Researcher: The target is the bacterial protein TrbM. What is the site like?

Modeller: It combines a largely hydrophobic helix near the N-terminus with a patch of other helices and loops, where nonpolar and charged residues mix. All structures and binding changes here are computed, not measured in a lab.

Researcher: The target sequence is: MKRLAITSALAAMFITAAPAHADDGLFTGDVRLACEAVLCLSSGTRPSECTPSIQKYFSITAKKLSDTIKKRKSFLNLCPAATQDAKMVALVDAITNGAGRCDYASLNSTLRVWNSYEDGAGYISNALPSYCTAYNGNAYTDIKAPRYVGVPERGGYWVEADKYDAALAEYNQRIAAEDAARRANDNGGGGS

The starting design, a 64-residue, three-helix minibinder, is: MNKEEEVEELYEKFRKFIKKNKMLKRLAEQFEEAEENGDTEKRKKIAEDLLIFLKLFERLYKKK

Computed backbone of the complex, before any changes:
């Protein structure tokens, strides 16, 4: 039957091995920050103690996004755990492509399609980028994916998952008001 | 004071931390699978990762 608790062998390893490893150079400088960044950026729950590692990670920038991603990956790979196996490598790839790009505000900015015609309005795409699918769905991440309210052609947009119901209610009220205004302006014509 | 008492206290904190973090939970599950399968090399690698992340998790979520 399933046991989610740590085994006695692993607990005994903590007693005998942890003091020798936990207090050494593995937890100083950029190596510590890299390991903390992996842990913090894999979780949607980030205490204030995560701020130094997250700030360090996002301070790594370059002119091209691809170079930024490469440099951030090199930083995370300072952590020995980050390169130990294929699942950890995949986690680092998911973080460097997705973290900071998959929250609702980033999606509303990045997925905005501008209309250059004077009569047209822009819209926000409801197509979740593949790097957000990878980040939100990685086996090691605990990220609540944003949700899309409405449809792009009627002013739809992304919101935090826990705010979806309220945002949908507000959206539906706006749509109803828009439909009512169209009926009033159509002078008895068939509207939709 | 006693090593056994320190182990029990750390173990209880460890169990709580694993429930709060999906990466730690998945690593613990893979450790159990490697142990059941007799895959000594995989078990060792996972244990090393767990030691790193659990210590950092405790420090990050330990409040004073």
């Amino acid at each position: 039957m399933k046991r989610l608790a740590i085994t006695s062998a692993l607990a005994a390893m903590f007693i005998t091995a942890a003091p020798a490893h936990a207090d050494d150079g593995l937890f100083t400088g950029d190596v510590r920050l890299a390991c903390e960044a992996v842990l913090c950026l894999s979780s949607g729950t980030r205490p204030s103690e995560c701020t130094p590692s997250i700030q360090k990670y996002f301070s790594i920038t370059a002119k091209k996004l691809s170079d930024t991603i490469k440099k951030r990956k090199s930083f995370l790979n300072l952590c020995p755990a980050a390169t130990q196996d294929a699942k950890m490598v995949a986690l680092v790839d998911a973080i460097t492509n997705g973290a900071g790009r998959c929250d609702y505000a980033s999606l509303n900015s990045t997925l905005r399609v501008w209309n250059s015609y004077e009569d047209g309005a822009g819209y926000i795409s409801n197509a979740l980028p593949s790097y957000c699918t990878a980040y939100n769905g990685n086996a090691y991440t605990d990220i609540k994916a944003p949700r899309y309210v409405g449809v792009p052609e009627r002013g739809g947009y992304w919101v935090e998952a826990d705010k979806y119901d309220a945002a949908l209610a507000e959206y539906n009220q706006r749509i109803a008001a828009e439909d009512a205004a169209r009926r009033a302006n159509d002078n008895g014509g068939g509207g939709s | 004071m006693n090593k056994e008492e320190e182990v029990e206290e750390l173990y209880e904190k460890f169990r709580k931390f694993i429930k709060k973090n999906k990466m730690l939970k998945r690593l613990a599950e893979q450790f159990e699978e490697a142990e059941e399968n007799g895959d000594t090399e995989k078990r060792k690698k996972i244990a090393e990762d767990l030691l790193i992340f659990l210590k950092l998790f405790e420090r990050l979520y330990k409040k004073k």

Is the Lys25Asn, Tyr61Leu variant a stronger or weaker binder than the start?

Modeller: Weaker, by prediction. Binder Lys25 rests against target Leu4, while binder Tyr61 meets target Pro47 and hydrogen-bonds to the Thr45 backbone. Neither replacement keeps a steady contact, and leucine has no hydroxyl for that bond. Either loss could matter.

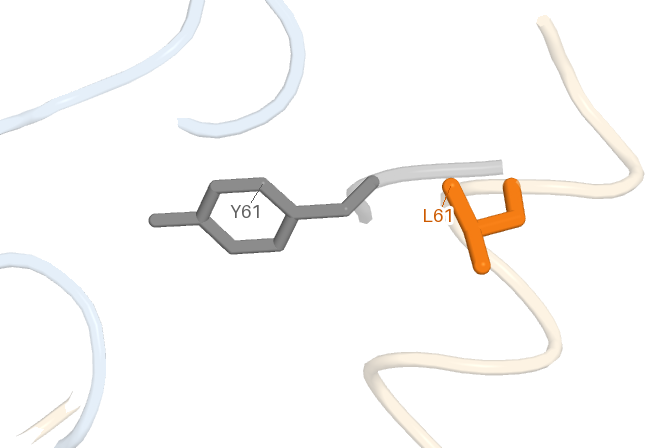
Tyr61Leu, with the old side chain gray and the new orange; target residues, blue in close-ups, are too distant to appear. Dashes in these pictures mark polar contacts in a single prediction; a bond that most other predictions lack is treated as absent in the text.

Researcher: Are Gln30Lys, Leu56Phe and Tyr61Phe together neutral for binding?

Modeller: No, they are predicted to be very detrimental, and the binder cannot be placed reliably. The edits replace the glutamine bonded to target Tyr140, enlarge the leucine beside target Phe27 and Cys35, and remove binder Tyr61's hydroxyl. Their effects cannot be separated.

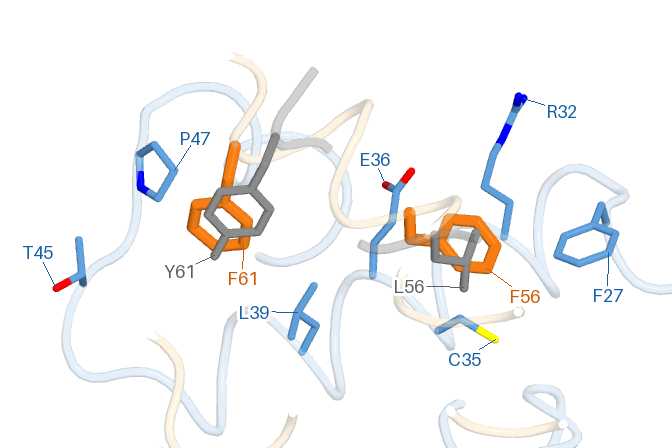
Leu56Phe and Tyr61Phe, with target Phe27, Cys35, Glu36, Thr45 and Pro47.

Researcher: I only have budget for variants that improve binding. Does Ala28Val with Leu50Phe qualify?

Modeller: It doesn't; predicted binding is flat. Both larger side chains reach target Met13, but binder Leu51 loses it, suggesting that packing is merely redistributed.

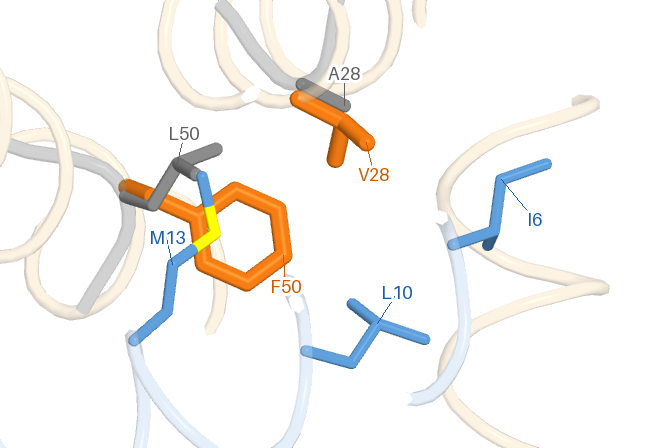
Leu50Phe and Ala28Val, with target Ile6, Leu10 and Met13.

Researcher: Would Ala28Phe with Phe53Tyr be worth keeping?

Modeller: No, modelled binding declines sharply, leaving no trustworthy pose. Binder Phe53, on helix 3, sits among target Val38, Leu39, Cys79, Ala81 and Met88. A hydroxyl may suit that nonpolar pocket poorly, though a bulky ring at binder position 28 could also be responsible.

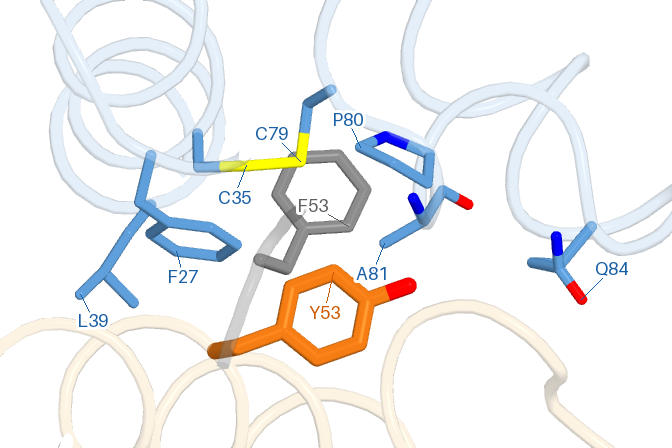
Phe53Tyr, with target Leu39, Cys79 and Ala81.

Researcher: What happens to affinity with Met23Gln, Leu54Trp and Lys55Leu?

Modeller: Predicted affinity falls steeply, and the binder's placement becomes uncertain. Binder Met23 lies against target Leu39 and Tyr140, where glutamine may be too polar. Tryptophan might also crowd target Phe14, which binder Leu54 touches.

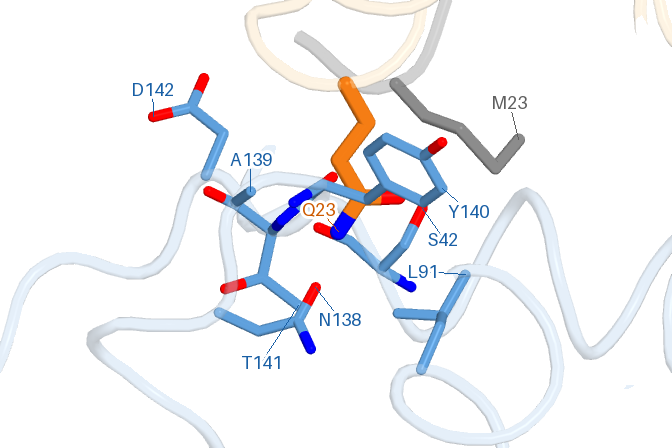
Met23Gln laid onto the earlier pose, with target Ser42, Leu91 and Tyr140.

Researcher: Compared with the best design so far, does the Lys3Arg, Arg26Gln version have improved binding?

Modeller: Yes, predicted binding improves. On helix 1, binder Arg3 reaches target Ile15, whereas the lysine has no lasting partner. On helix 2, Gln26 keeps arginine's contact with target Tyr140, and binder Leu27 gains target Met88 and Tyr140. Closer packing may explain the gain, though neither edit is isolated. Both carry forward.

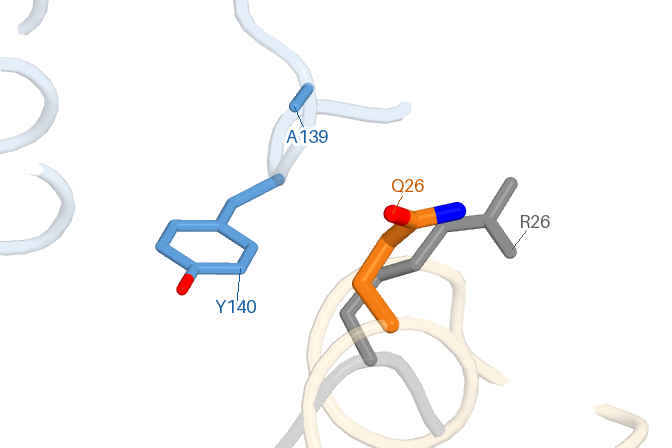
Arg26Gln, with target Ala139 and Tyr140.

Researcher: Is the Val7Ala, Lys45Glu, Lys55Ile variant stronger or weaker than that design?

Modeller: Neither; it is predicted to be about on par. Binder position 7 trades target Ala11 for Ile15, and position 55 stays peripheral. Binder position 45 touches target Gln84 with either charge, so its charge seems unimportant.

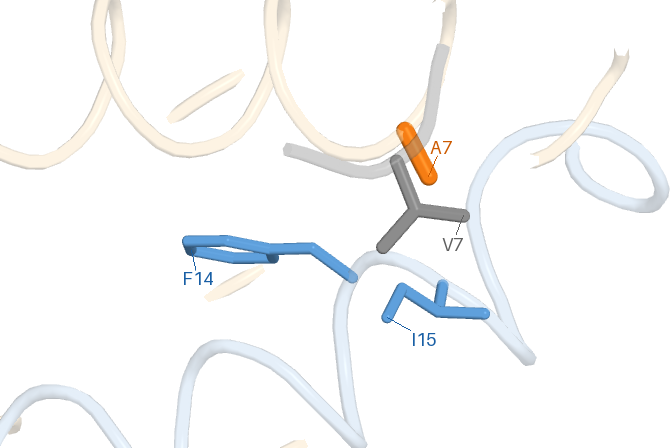
Val7Ala, with target Phe14 and Ile15.

Researcher: Is Glu35Lys with Ala47Glu a neutral change?

Modeller: Yes, neutral in the prediction. Binder position 47 loses target Met13, position 35 has little contact to lose, and the pose shifts. A regained backbone hydrogen bond between binder Met23 and target Tyr140 may compensate.

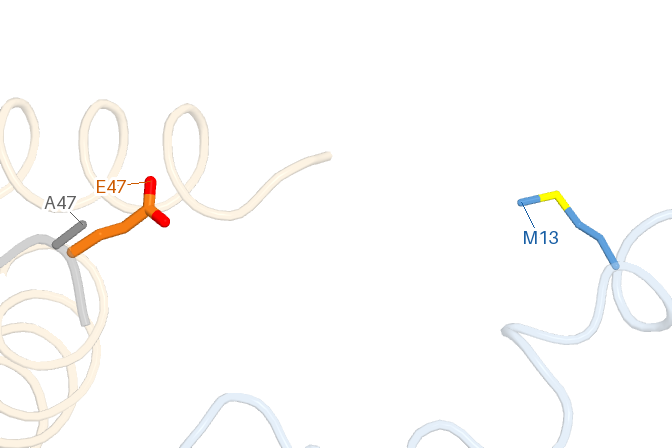
Ala47Glu, with target Met13.

Researcher: Does Met23Ile with Gln30Met earn a place in my budget?

Modeller: It doesn't; computed binding goes down a long way. Binder Ile23 keeps target Val38 and Leu39 but exchanges Tyr140 for Leu91. Binder Met30 lacks glutamine's hydrogen bond to target Tyr140 and lies against Asp85 instead. Binder Leu27 also leaves that tyrosine, so helix 2's loosened grip on it is a plausible cause.

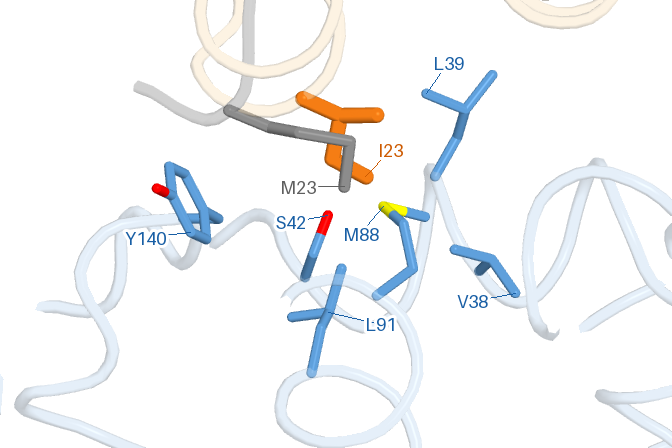
Met23Ile, with target Val38, Leu39, Leu91 and Tyr140.

Researcher: If Glu8Lys and Glu32Gln were adopted, would they be worth keeping?

Modeller: Not especially; expected binding barely changes. Binder position 8 stays out of the interface. Binder Gln32 picks up target Ile6, apparently to little effect.

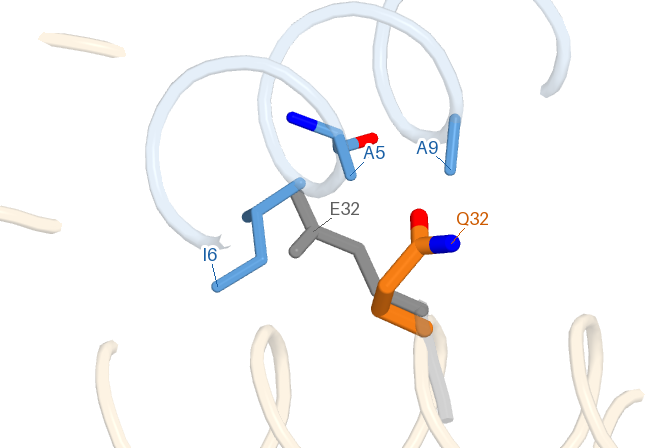
Glu32Gln, with target Ala5, Ile6 and Ala9.

Researcher: What happens to affinity when Lys45Gln, Phe53Glu and Tyr61Trp are introduced?

Modeller: It is predicted to fall heavily, with no dependable pose. Glutamate would put a charge into the nonpolar pocket that binder Phe53 fills, which is generally costly. Tryptophan may also fail to reproduce tyrosine's bond to target Thr45.

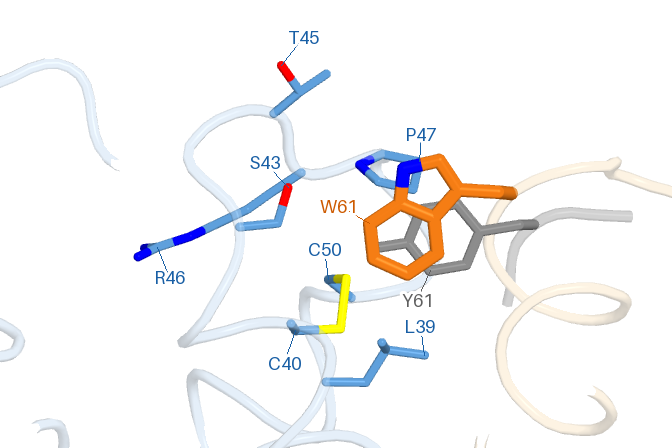
Tyr61Trp, with target Leu39, Thr45 and Pro47.

Researcher: Does Phe31Met with Lys45Asn improve on the best design so far?

Modeller: No, modelled binding is on a par. Binder position 31 moves from target Ile6 and Ala9 to Leu10 and Met13, seemingly an even hydrophobic trade. Binder Asn45 stays against target Gln84, adding a backbone hydrogen bond.

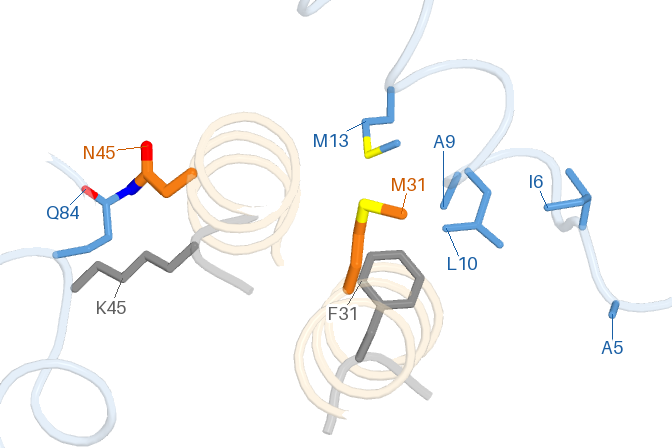
Phe31Met and Lys45Asn, with target Ile6, Ala9, Leu10, Met13 and Gln84.

Researcher: Is the Arg3Ile, Asp49Ser, Arg59Glu variant stronger or weaker?

Modeller: Neither, as predicted here. Binder Glu59 turns a like-charge pairing with target Arg32 into a salt bridge, and binder Ser49 still hydrogen-bonds to target Gln84. However, the pose shifts and binder position 3 loses target Ile15, so lost packing may offset the bridge.

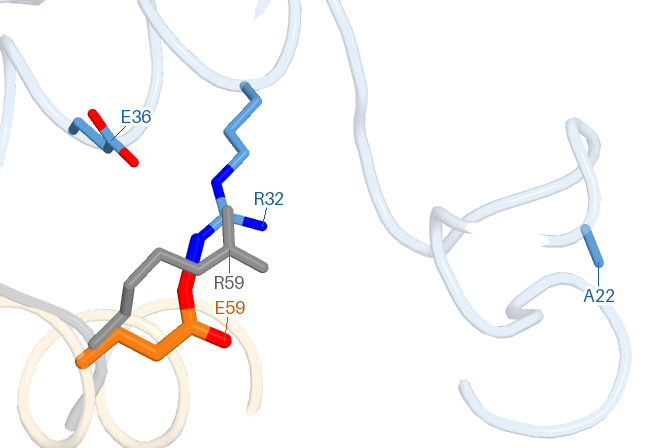
Arg59Glu, with target Ala22, Arg32 and Glu36.

Researcher: Is Glu48Asp with Lys55Trp neutral as far as binding goes?

Modeller: Yes, it is computed to be neutral. The binder's shorter Asp48 loses the hydrogen bond to target Gln84, which suggests that bond is dispensable. The tryptophan finds no stable partner.

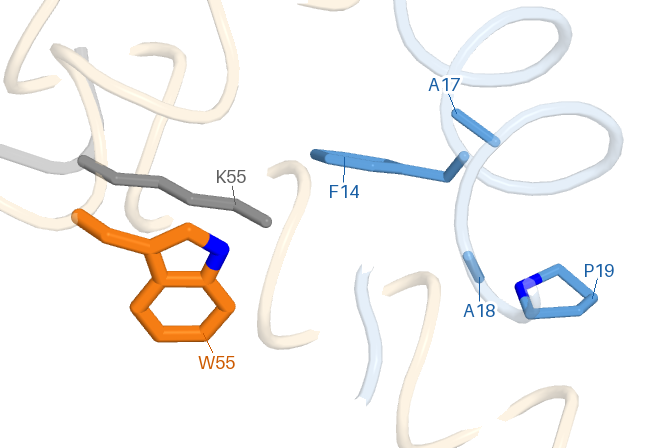
Lys55Trp, with target Phe14, Ala17, Ala18 and Pro19.

Researcher: Does Asp49Phe with Phe53Ile qualify for the budget?

Modeller: It doesn't; predicted binding is level. In a shifted pose, binder Ile53 keeps only target Leu39, while binder Phe49 covers target Cys35, Val38, Cys79 and Ala81. The new ring, one helical turn away, appears to take over the old ring's job.

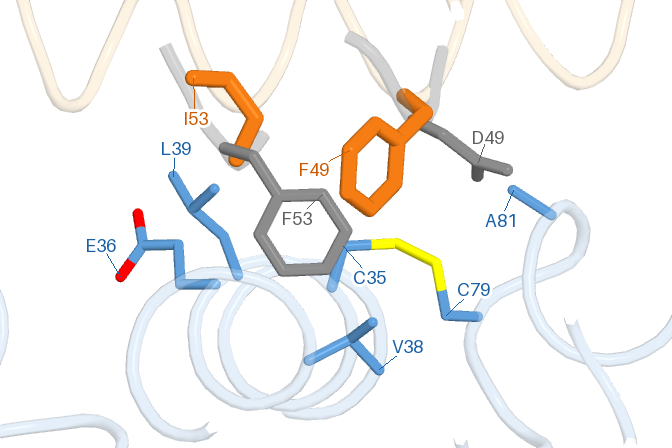
Asp49Phe and Phe53Ile, with target Cys35, Val38, Leu39, Cys79 and Ala81.

Researcher: Would Glu48Leu, Asp49Arg and Tyr61Arg be worth keeping?

Modeller: No, predicted binding declines greatly. Binder Arg49 forms a salt bridge with target Asp85, but the pose shifts and binder Leu48 and Arg61 disengage. Losing the tyrosine's hold on target Thr45 and Pro47 is a plausible contributor, consistent with the other variants at that position.

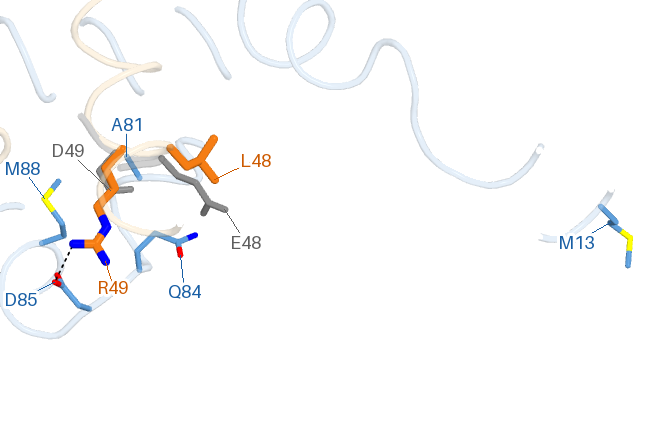
Asp49Arg and Glu48Leu, with target Ala81, Gln84, Asp85 and Met88.

Researcher: What happens to affinity with Tyr11Ala, Lys42Arg and Asp49Asn?

Modeller: Predicted affinity rises, and all three edits carry forward. Binder Tyr11 only grazes target Thr7, whereas alanine settles against Thr7 and Ser8. Binder Val7 and Leu10 gain contacts along that target helix, so a smaller side chain may let the helices fit closer. Binder Asn49 stays against target Ala81 and Gln84, losing a hydrogen bond but perhaps easing repulsion from Asp85. Binder Arg42 approaches the similarly charged target Lys87, which doesn't explain a gain.

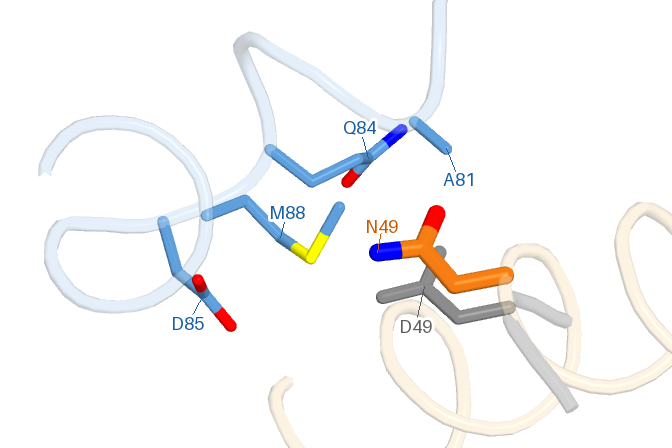
Asp49Asn, with target Ala81, Gln84, Asp85 and Met88.

Researcher: Which design is best overall?

Modeller: The one carrying Lys3Arg, Tyr11Ala, Arg26Gln, Lys42Arg and Asp49Asn. It is predicted to bind far better than the start, with a confidently modelled interface.

Its sequence is: MNREEEVEELAEKFRKFIKKNKMLKQLAEQFEEAEENGDTERRKKIAENLLIFLKLFERLYKKK

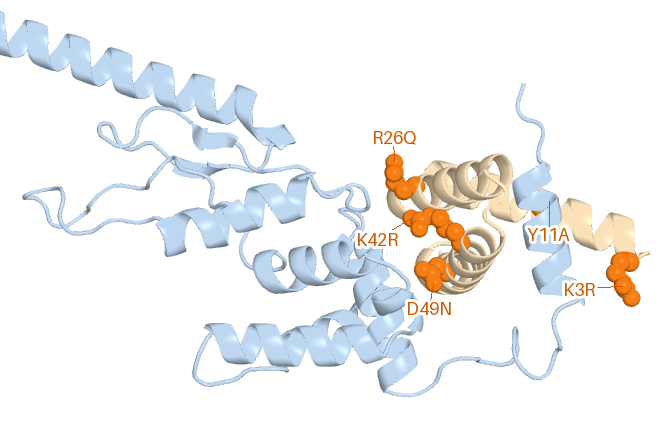
The final complex, with the target pale blue, the binder pale orange and side chains that differ from the start as orange spheres.

Researcher: What does this target want from a binder?

Modeller: The predictions favor hydrophobic packing supported by well-placed hydrogen bonds. On helix 3, that means a nonpolar ring such as binder Phe53 in the pocket around target Val38, Leu39 and Ala81, plus binder Tyr61 against target Thr45 and Pro47. On helix 2, binder Met23, Gln26 and Leu27 surround target Tyr140, with binder Gln30 supplying a hydrogen bond. The binder's nonpolar Val7, Leu10, Phe14, Leu50 and Leu51 cover the target's N-terminal helix, and a small residue appears to suit binder position 11.

The predictions argue against polar groups at binder position 53 and against replacing its Met23, Gln30 or Tyr61. Neither variant with a new salt bridge at an edited position comes out ahead. Because every variant combines edits, these preferences remain inferences.